Replacements in a minibinder against BrxF

The starting design is a 79-residue helical minibinder against BrxF, a P-loop-containing protein of the bacterial BREX-3 phage defence system.

Target sequence: MIEQTTQLEQAIQQAASQYFRLVILAGAPGSGKTAALQSVAQRAGCELVKVNLELSKRMLELTRIQRSRQVERLFKEIVSGQPGDVVILDNLEILFDADLEVEPLRLLQVSSRNRTVVASWNGSYVDGTLTYAEPGHPEFIQFKQTEAIVLPVQTTEGN

Starting binder sequence: MDLREILEEIFELAKRRNYSSPEEIRALFLQLKPKFFIVVNEEEEENGGDGDDDDDFEDALQEFYDLEREFLERLERQQ

Structure prediction before any mutation:
Amino acid sequence: MIEQTTQLEQAIQQAASQYFRLVILAGAPGSGKTAALQSVAQRAGCELVKVNLELSKRMLELTRIQRSRQVERLFKEIVSGQPGDVVILDNLEILFDADLEVEPLRLLQVSSRNRTVVASWNGSYVDGTLTYAEPGHPEFIQFKQTEAIVLPVQTTEGN
Amino acid sequence: MDLREILEEIFELAKRRNYSSPEEIRALFLQLKPKFFIVVNEEEEENGGDGDDDDDFEDALQEFYDLEREFLERLERQQ
């Protein structure tokens, strides 16, 4: 069994040769995503970007319409402001707000054309389908073709 | 300010405005969502900024959506 941090580092190396250099760590809330990403960030010498916080700070004084019109630019500015070749993103829930009218997977893809992007994802990856949230959740959505390297979170406490 | 206090503040603001339509209630919660994210992140950093993978944020977000649902249900009962 390969440690999650090592698995992520291998995916980052693999992503560097891809059209979208995107790595997604998918797992339920509380499944260990943040700890794994923090470990990778420390080894790579980069910071863990808290997207909920960083976007919310920049959108706080905007109207709802301004938020929808500006979220893509604001997100890209957050990513471009990070030093180094690898950007590690956590806490992406704000991007799934339907009022923002942004496609979160697409945004991650376009942001990973020239940088390797590693992002946590609250959901699951089963049989090639990337799912955000659970059925019944207001922001539930599924993606069948991700064009990203998707890793499920490995738990040490199976069912 | 902790998460419980911000949730109570949201509840009191919604009551004080006496919303009369689902659209108004949804708009309130959408406008407040960034403030909610900021408060939750501040609380997570104070309690778990040592690298803990304790993800209380997701439970808090569920409470945020439950509160919105409660307000929508109250409005429906008044009609």
């Amino acid at each position: 069994m390969i440690e999650q941090t090592t698995q992520l580092e291998q995916a980052i190396q693999q992503a560097a040769s891809q059209y979208f250099r995107l790595v997604i760590l998918a797992g339920a809330p509380g499944s260990g995503k943040t700890a794994a990403l923090q470990s990778v960030a420390q080894r790579a010498g980069c910071e863990l970007v808290k997207v909920n916080l960083e976007l919310s700070k920049r959108m706080l004084e905007l109207t709802r319409i301004q938020r929808s019109r500006q979220v893509e630019r604001l997100f890209k500015e957050i990513v471009s402001g990070q030093p180094g070749d690898v950007v590690i993103l956590d806490n992406l829930e704000i991007l799934f707000d339907a009022d923002l009218e942004v496609e979160p997977l697409r945004l991650l893809q376009v942001s990973s054309r020239n940088r390797t992007v590693v992002a946590s994802w609250n959901g699951s990856y089963v049989d090639g389908t990337l799912t955000y949230a659970e059925p019944g959740h207001p922001e539930f959505i599924q993606f069948k073709q991700t064009e990203a390297i998707v890793l499920p979170v490995q738990t040490t406490e199976g069912n | 300010m902790d998460l419980r206090e911000i949730l109570e503040e949201i509840f009191e603001l919604a009551k004080r405005r006496n919303y009369s339509s689902p659209e108004e209630i949804r708009a309130l919660f959408l406008q407040l969502k960034p403030k909610f994210f900021i408060v939750v992140n501040e609380e997570e950093e104070e309690n778990g900024g040592d690298g803990d993978d304790d993800d209380d944020f997701e439970d808090a977000l569920q409470e945020f959506y439950d509160l919105e649902r409660e307000f929508l249900e109250r409005l429906e009962r008044q009609q």

Every structure and outcome here is computed, and no binding has been measured. The binder's second helix lays Leu30, Pro34, Phe37, Ile38 and Asn41 along a surface formed by target residues including Leu53, Ser56, Leu60, Arg67 and Ile94. Its acidic loop and the start of its third helix lie by target Pro29, Gly30 and Gly32, while the rest of that helix passes target Glu93 and Glu139. Each step alters the parent, meaning the best design so far, and is compared with it. Replaced residues always belong to the binder.

1. Ile38→Glu. The isoleucine rests against target Leu53, Ser56, Lys57 and Leu60. The replacement is predicted to weaken binding greatly, and the parent stays. The variant cannot be placed reliably on the target, so its contacts are unknown. Burying a carboxylate between leucines probably costs more than nearby target Lys57 can repay.

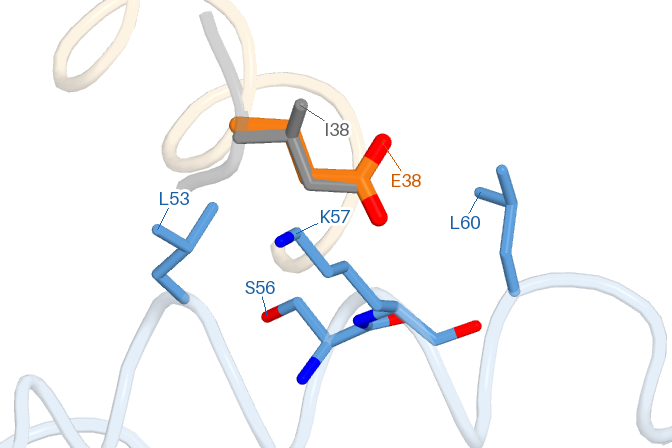
Ile38→Glu laid onto the parent's pose by target Leu53, Ser56, Lys57 and Leu60, with the old side chain gray, the new one orange and target residues blue. Here and below, any dashes link polar atoms that lie close in one sampled model; some don't hold up in repeat predictions, and the text doesn't count them.

2. Pro34→Lys/Asp53→Glu. The proline touches target Ser56 and Arg67, and the aspartate, in the loop, touches target Gly32. Predicted binding weakens sharply, and the pair is dropped. No dependable pose emerges. A lysine beside target Arg67 could be repelled, but the longer acid in the loop may also be responsible.

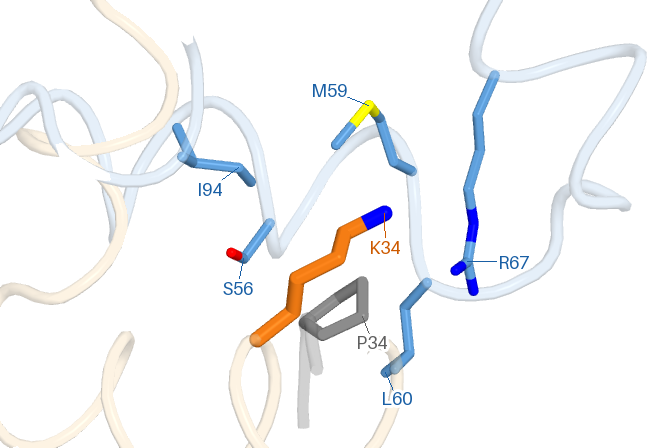
Pro34→Lys laid onto the parent's pose, with target Ser56, Met59, Leu60, Arg67 and Ile94.

3. Ile38→Val. This is again the isoleucine that meets target Leu53, Ser56, Lys57 and Leu60. Valine is predicted to weaken binding, though less than glutamate, and is not kept. Its placement is uncertain too. Valine remains nonpolar and branched but is one carbon smaller, which suggests that the site needs to be filled as well as kept free of charge.

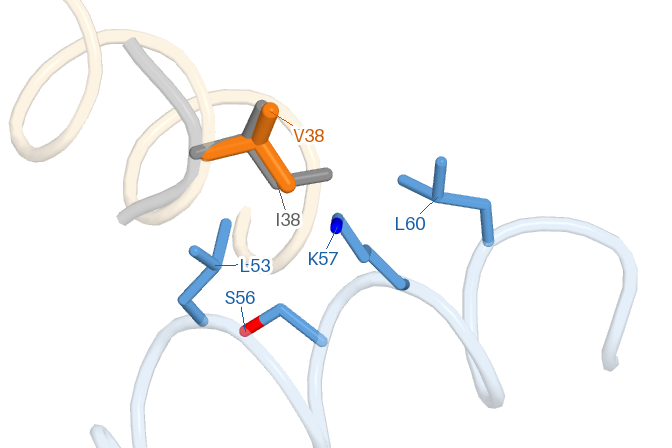
Ile38→Val with target Leu53, Ser56, Lys57 and Leu60.

4. Phe37→Leu. The ring, on the second helix, lies against target Asn52 and Ile94. The prediction is much weaker binding, so phenylalanine stays. There is no trustworthy pose to inspect, but leucine probably cannot cover the surface that a broad, flat ring does.

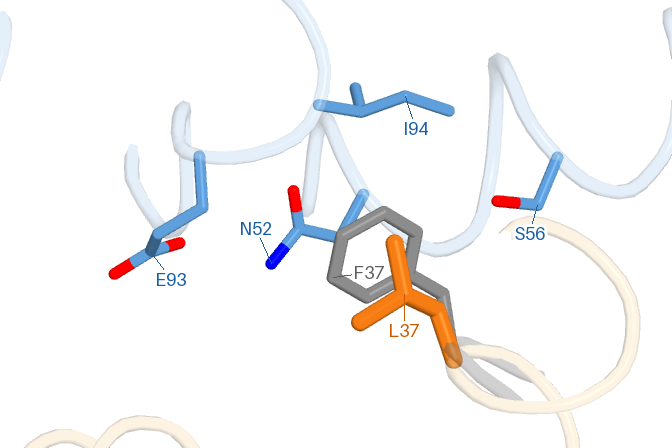
Phe37→Leu with target Asn52, Ser56, Glu93 and Ile94.

5. Tyr65→Thr. From the third helix, the tyrosine donates a hydrogen bond to target Glu139. This step is predicted to weaken binding and is set aside. The variant's position on the target is unresolved. Threonine also has a hydroxyl, but likely holds it too near the backbone to reach the glutamate.

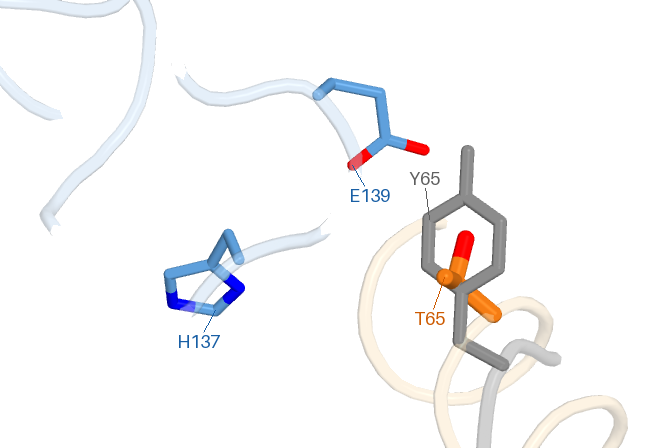
Tyr65→Thr with target His137 and Glu139.

6. Gln31→Asn/Asn41→Phe. Gln31 makes a backbone hydrogen bond with target Arg67, and Asn41 touches target Leu53. Together the replacements are predicted to weaken binding severely, and neither is kept. The complex is not modelled with confidence. A ring might crowd the space by target Leu53, or asparagine might unsettle the helix, and this step cannot separate the two.

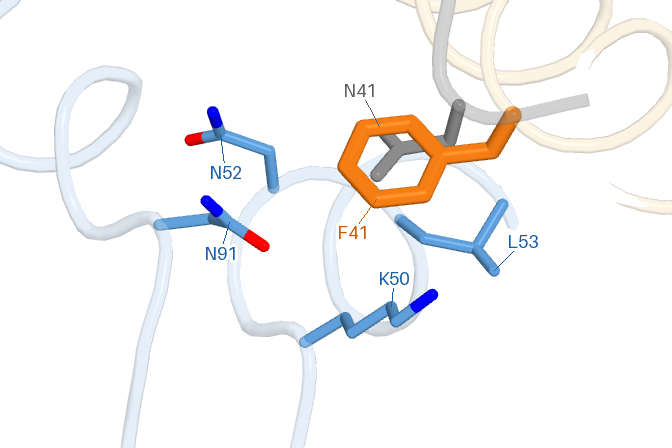
Asn41→Phe with target Lys50, Asn52, Leu53 and Asn91.

7. Phe57→Arg. This third-helix ring only grazes target Asn52 and Glu93. Arginine is predicted to strengthen binding, and the variant becomes the parent. The new side chain lies along target Asn91 and Glu93, hydrogen bonding to the first and forming a salt bridge with the second. A long, positive hydrogen-bond donor appears to suit this polar patch better than an underused ring. Elsewhere, binder Pro34 reaches target Leu60 and binder Asp54 hydrogen bonds to the backbone of target Gly30, while binder Lys33 loses its salt bridge to target Glu139.

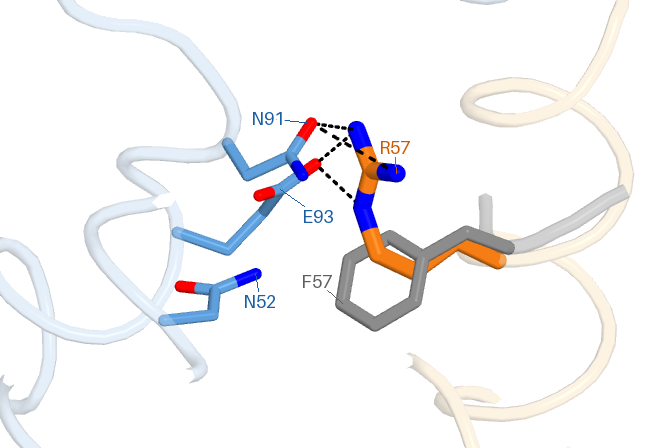
Phe57→Arg with target Asn52, Asn91 and Glu93.

8. Gln31→Arg/Gly51→Asp. In this parent Gln31 just brushes target Arg67, and Gly51, in the loop, has no lasting partner. Binding is predicted to weaken, so the parent stands. Arg31 is as marginal as the glutamine. Asp51 settles against target Gly30, Gly32 and Thr34 and hydrogen bonds to the backbone of target Thr34 and Ala35. However, binder Asp54 loses its bond to target Gly30 and sits near the like charge of target Glu93. That shift, or placing one arginine near another, may outweigh the added contacts.

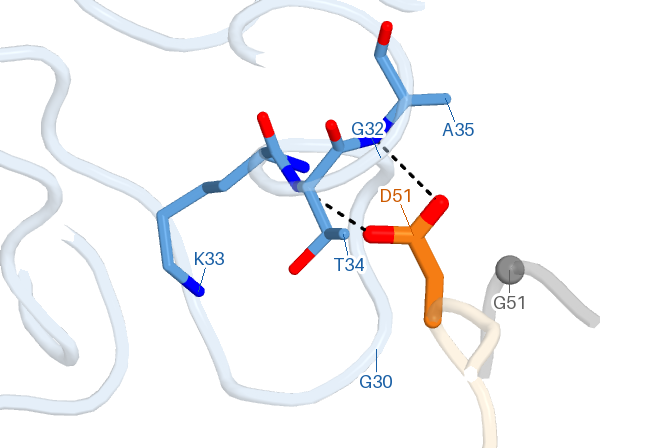
Gly51→Asp with target Gly30, Gly32, Lys33, Thr34 and Ala35.

9. Glu45→Arg. The glutamate, late in the second helix, forms a salt bridge with target Lys50. The charge reversal is predicted to weaken binding and is discarded. Arg45 finds no steady partner, and binder Glu58 lies close to target Glu93. The likely cost is trading an attraction to the lysine for a positive charge near it.

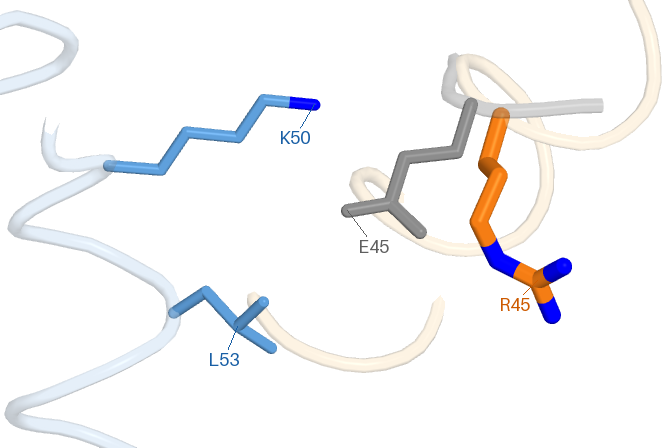
Glu45→Arg with target Lys50 and Leu53.

10. Glu23→Asp/Pro34→Met. Glu23, early in the second helix, makes no consistent contact, while Pro34 touches target Ser56, Leu60 and Arg67. The pair is predicted to strengthen binding and gives the new parent. Asp23 forms a salt bridge with target Arg64. Met34 keeps the proline's partners and extends to target Met59 and Ile94. Binder Ala27 now meets target Arg64, and binder Leu30 meets target Asp97 and Leu100. Lost are Leu30's backbone bond to target Arg67, Phe37's contact with target Glu93 and Glu45's bridge to target Lys50. Methionine plausibly fills a nonpolar hollow and removes a helix-straining proline, but its share cannot be separated from the aspartate's.

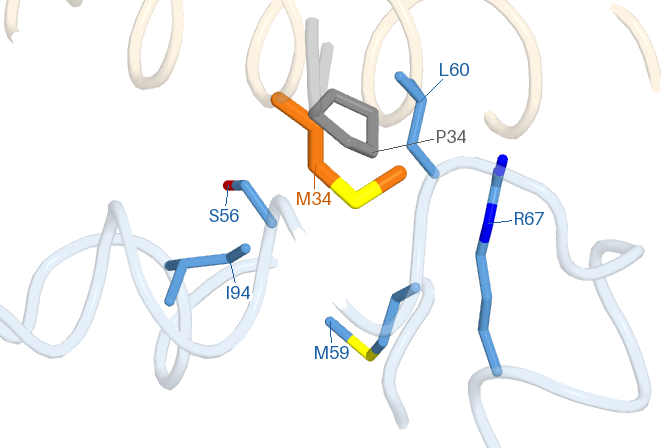
Pro34→Met with target Ser56, Met59, Leu60, Arg67 and Ile94.

11. Phe37→Glu/Tyr65→Thr. Phe37 rests on target Asn52 and Ile94, and Tyr65 on target Pro138. A large weakening of binding is predicted, and both aromatics stay. The binder adopts a different pose, in which Glu37 pairs with target Arg67 and Thr65 has no stable contact. As in steps 4 and 5, removing these rings seems to undermine the original arrangement, and a new salt bridge does not compensate.

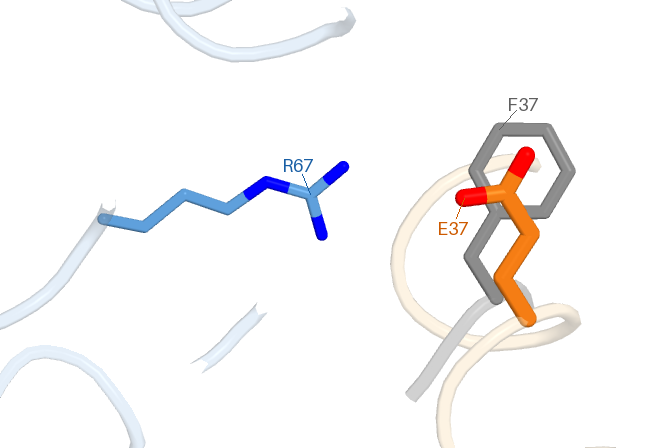
Phe37→Glu with target Arg67, the old binder laid onto the new pose.

12. Glu58→Asp. This third-helix glutamate touches target Pro29 and sits near the like charge of target Glu93. Predicted binding is essentially unchanged, and the parent is retained. Asp58 keeps the proline contact without the close approach to Glu93. Salt bridges appear from binder Glu44 to target Lys50 and from binder Asp54 to target Lys33. The contacts do not explain why these apparent gains bring no benefit.

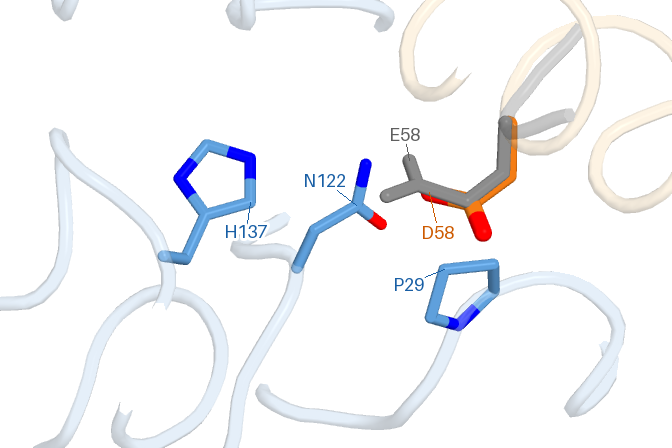
Glu58→Asp with target Pro29, Asn122 and His137.

13. Glu44→Arg/Leu61→Phe. Glu44 lightly touches target Lys50, and Leu61, on the third helix, lies against target Glu93. The combination is predicted to weaken binding and is not carried forward. Arg44 has no regular partner, and Phe61 still meets Glu93. Binder Phe37 loses target Ile94, and binder Asp54 loses target Gly30. The larger ring may nudge the binder out of place, or the arginine may be repelled by target Lys50.

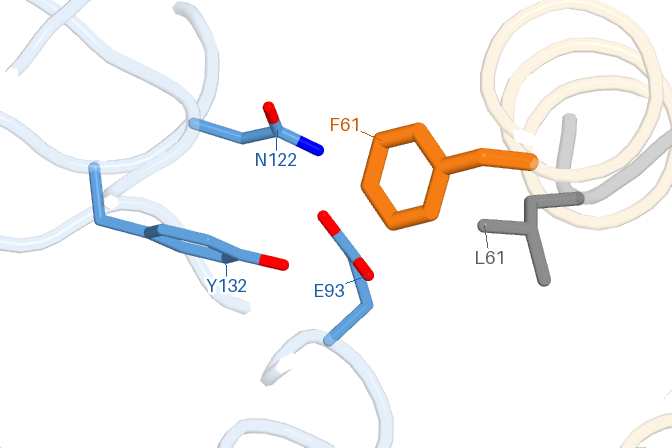
Leu61→Phe with target Glu93, Asn122 and Tyr132.

14. Gly51→Asp. The loop glycine, now replaced alone, has no persistent contact with the target. The prediction leaves binding about level, so the glycine stays. Asp51 also remains unengaged, although binder Glu44 gains a salt bridge to target Lys50. The loop contacts of step 8 do not recur. This hints that Arg31 was the liability there, but the parents differ.

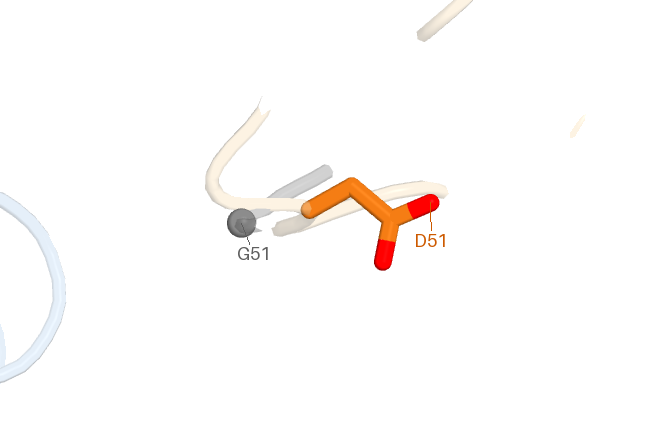
Gly51→Asp, with no target residue near enough to draw.

15. Leu30→Lys/Ile38→Glu. Leu30 touches target Asp97 and Leu100, and Ile38 touches target Ser56 and Lys57. These replacements are predicted to weaken binding drastically and are dropped. No reliable complex results. Glu38 was very costly alone in step 1 and could account for this, so the effect of Lys30 remains unknown.

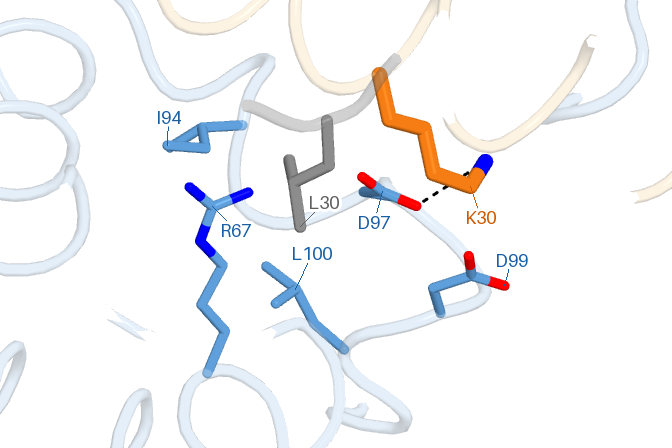
Leu30→Lys with target Arg67, Ile94, Asp97, Asp99 and Leu100.

16. Leu28→Val. The leucine sits on the second helix without steady contact with the target. Valine is predicted to strengthen binding and is kept. It makes no steady contact either, but binder Asp54 gains a salt bridge to target Lys33. That bridge also appeared in step 12 without benefit, so the contacts leave the gain unexplained. A subtle change within the binder is possible.

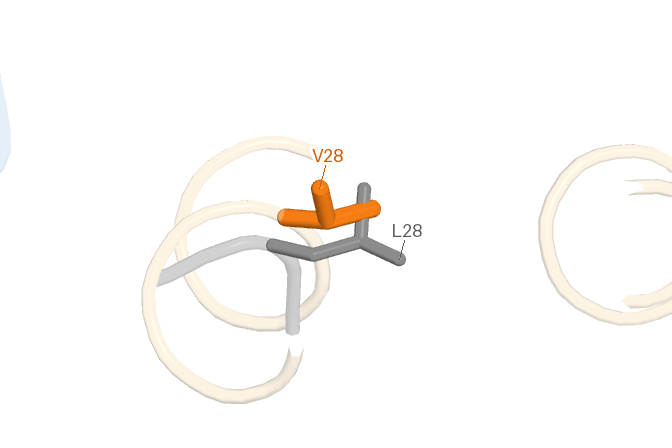
Leu28→Val, with no target residue within drawing range.

The best design is the product of step 16, carrying Glu23→Asp/Leu28→Val/Pro34→Met/Phe57→Arg. It is predicted to bind far more strongly than the starting design, and its interface is modelled with confidence.

Final binder sequence: MDLREILEEIFELAKRRNYSSPDEIRAVFLQLKMKFFIVVNEEEEENGGDGDDDDDREDALQEFYDLEREFLERLERQQ

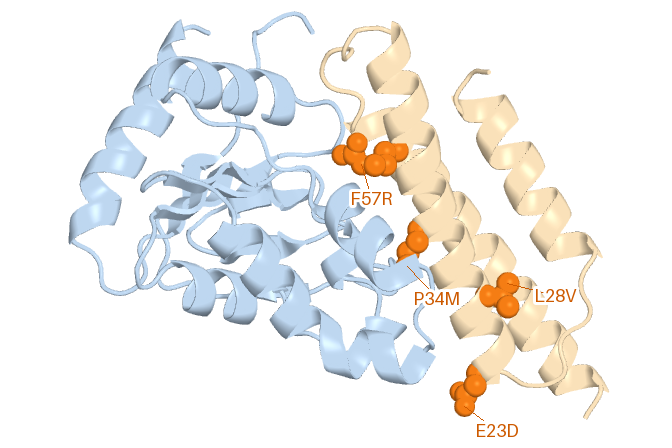
The final complex, with the target pale blue, the binder pale orange and side chains that differ from the start as orange spheres.

Against BrxF, the predictions favor a well-filled nonpolar face on the binder's second helix. They favor an aromatic ring at position 37 against target Asn52 and Ile94, and isoleucine at 38 against target Ser56, Lys57 and Leu60. Methionine at 34, reaching target Met59 and Ile94, fits this face, although it was tried only together with Asp23. Leu30 extends the face toward target Leu100, and valine is favored at 28 for unclear reasons.

Around that core, the predictions favor complementary polar groups: arginine at binder position 57 for target Glu93, and tyrosine at 65 to reach target Glu139. The final model also pairs binder Asp23, Glu44 and Asp54 with target Arg64, Lys50 and Lys33 respectively, and binder Lys33 with target Asp97. They argue against shrinking or charging positions 37 and 38, shortening Tyr65, or putting arginine near target Lys50. Extra salt bridges or loop contacts alone do not reliably improve predicted binding.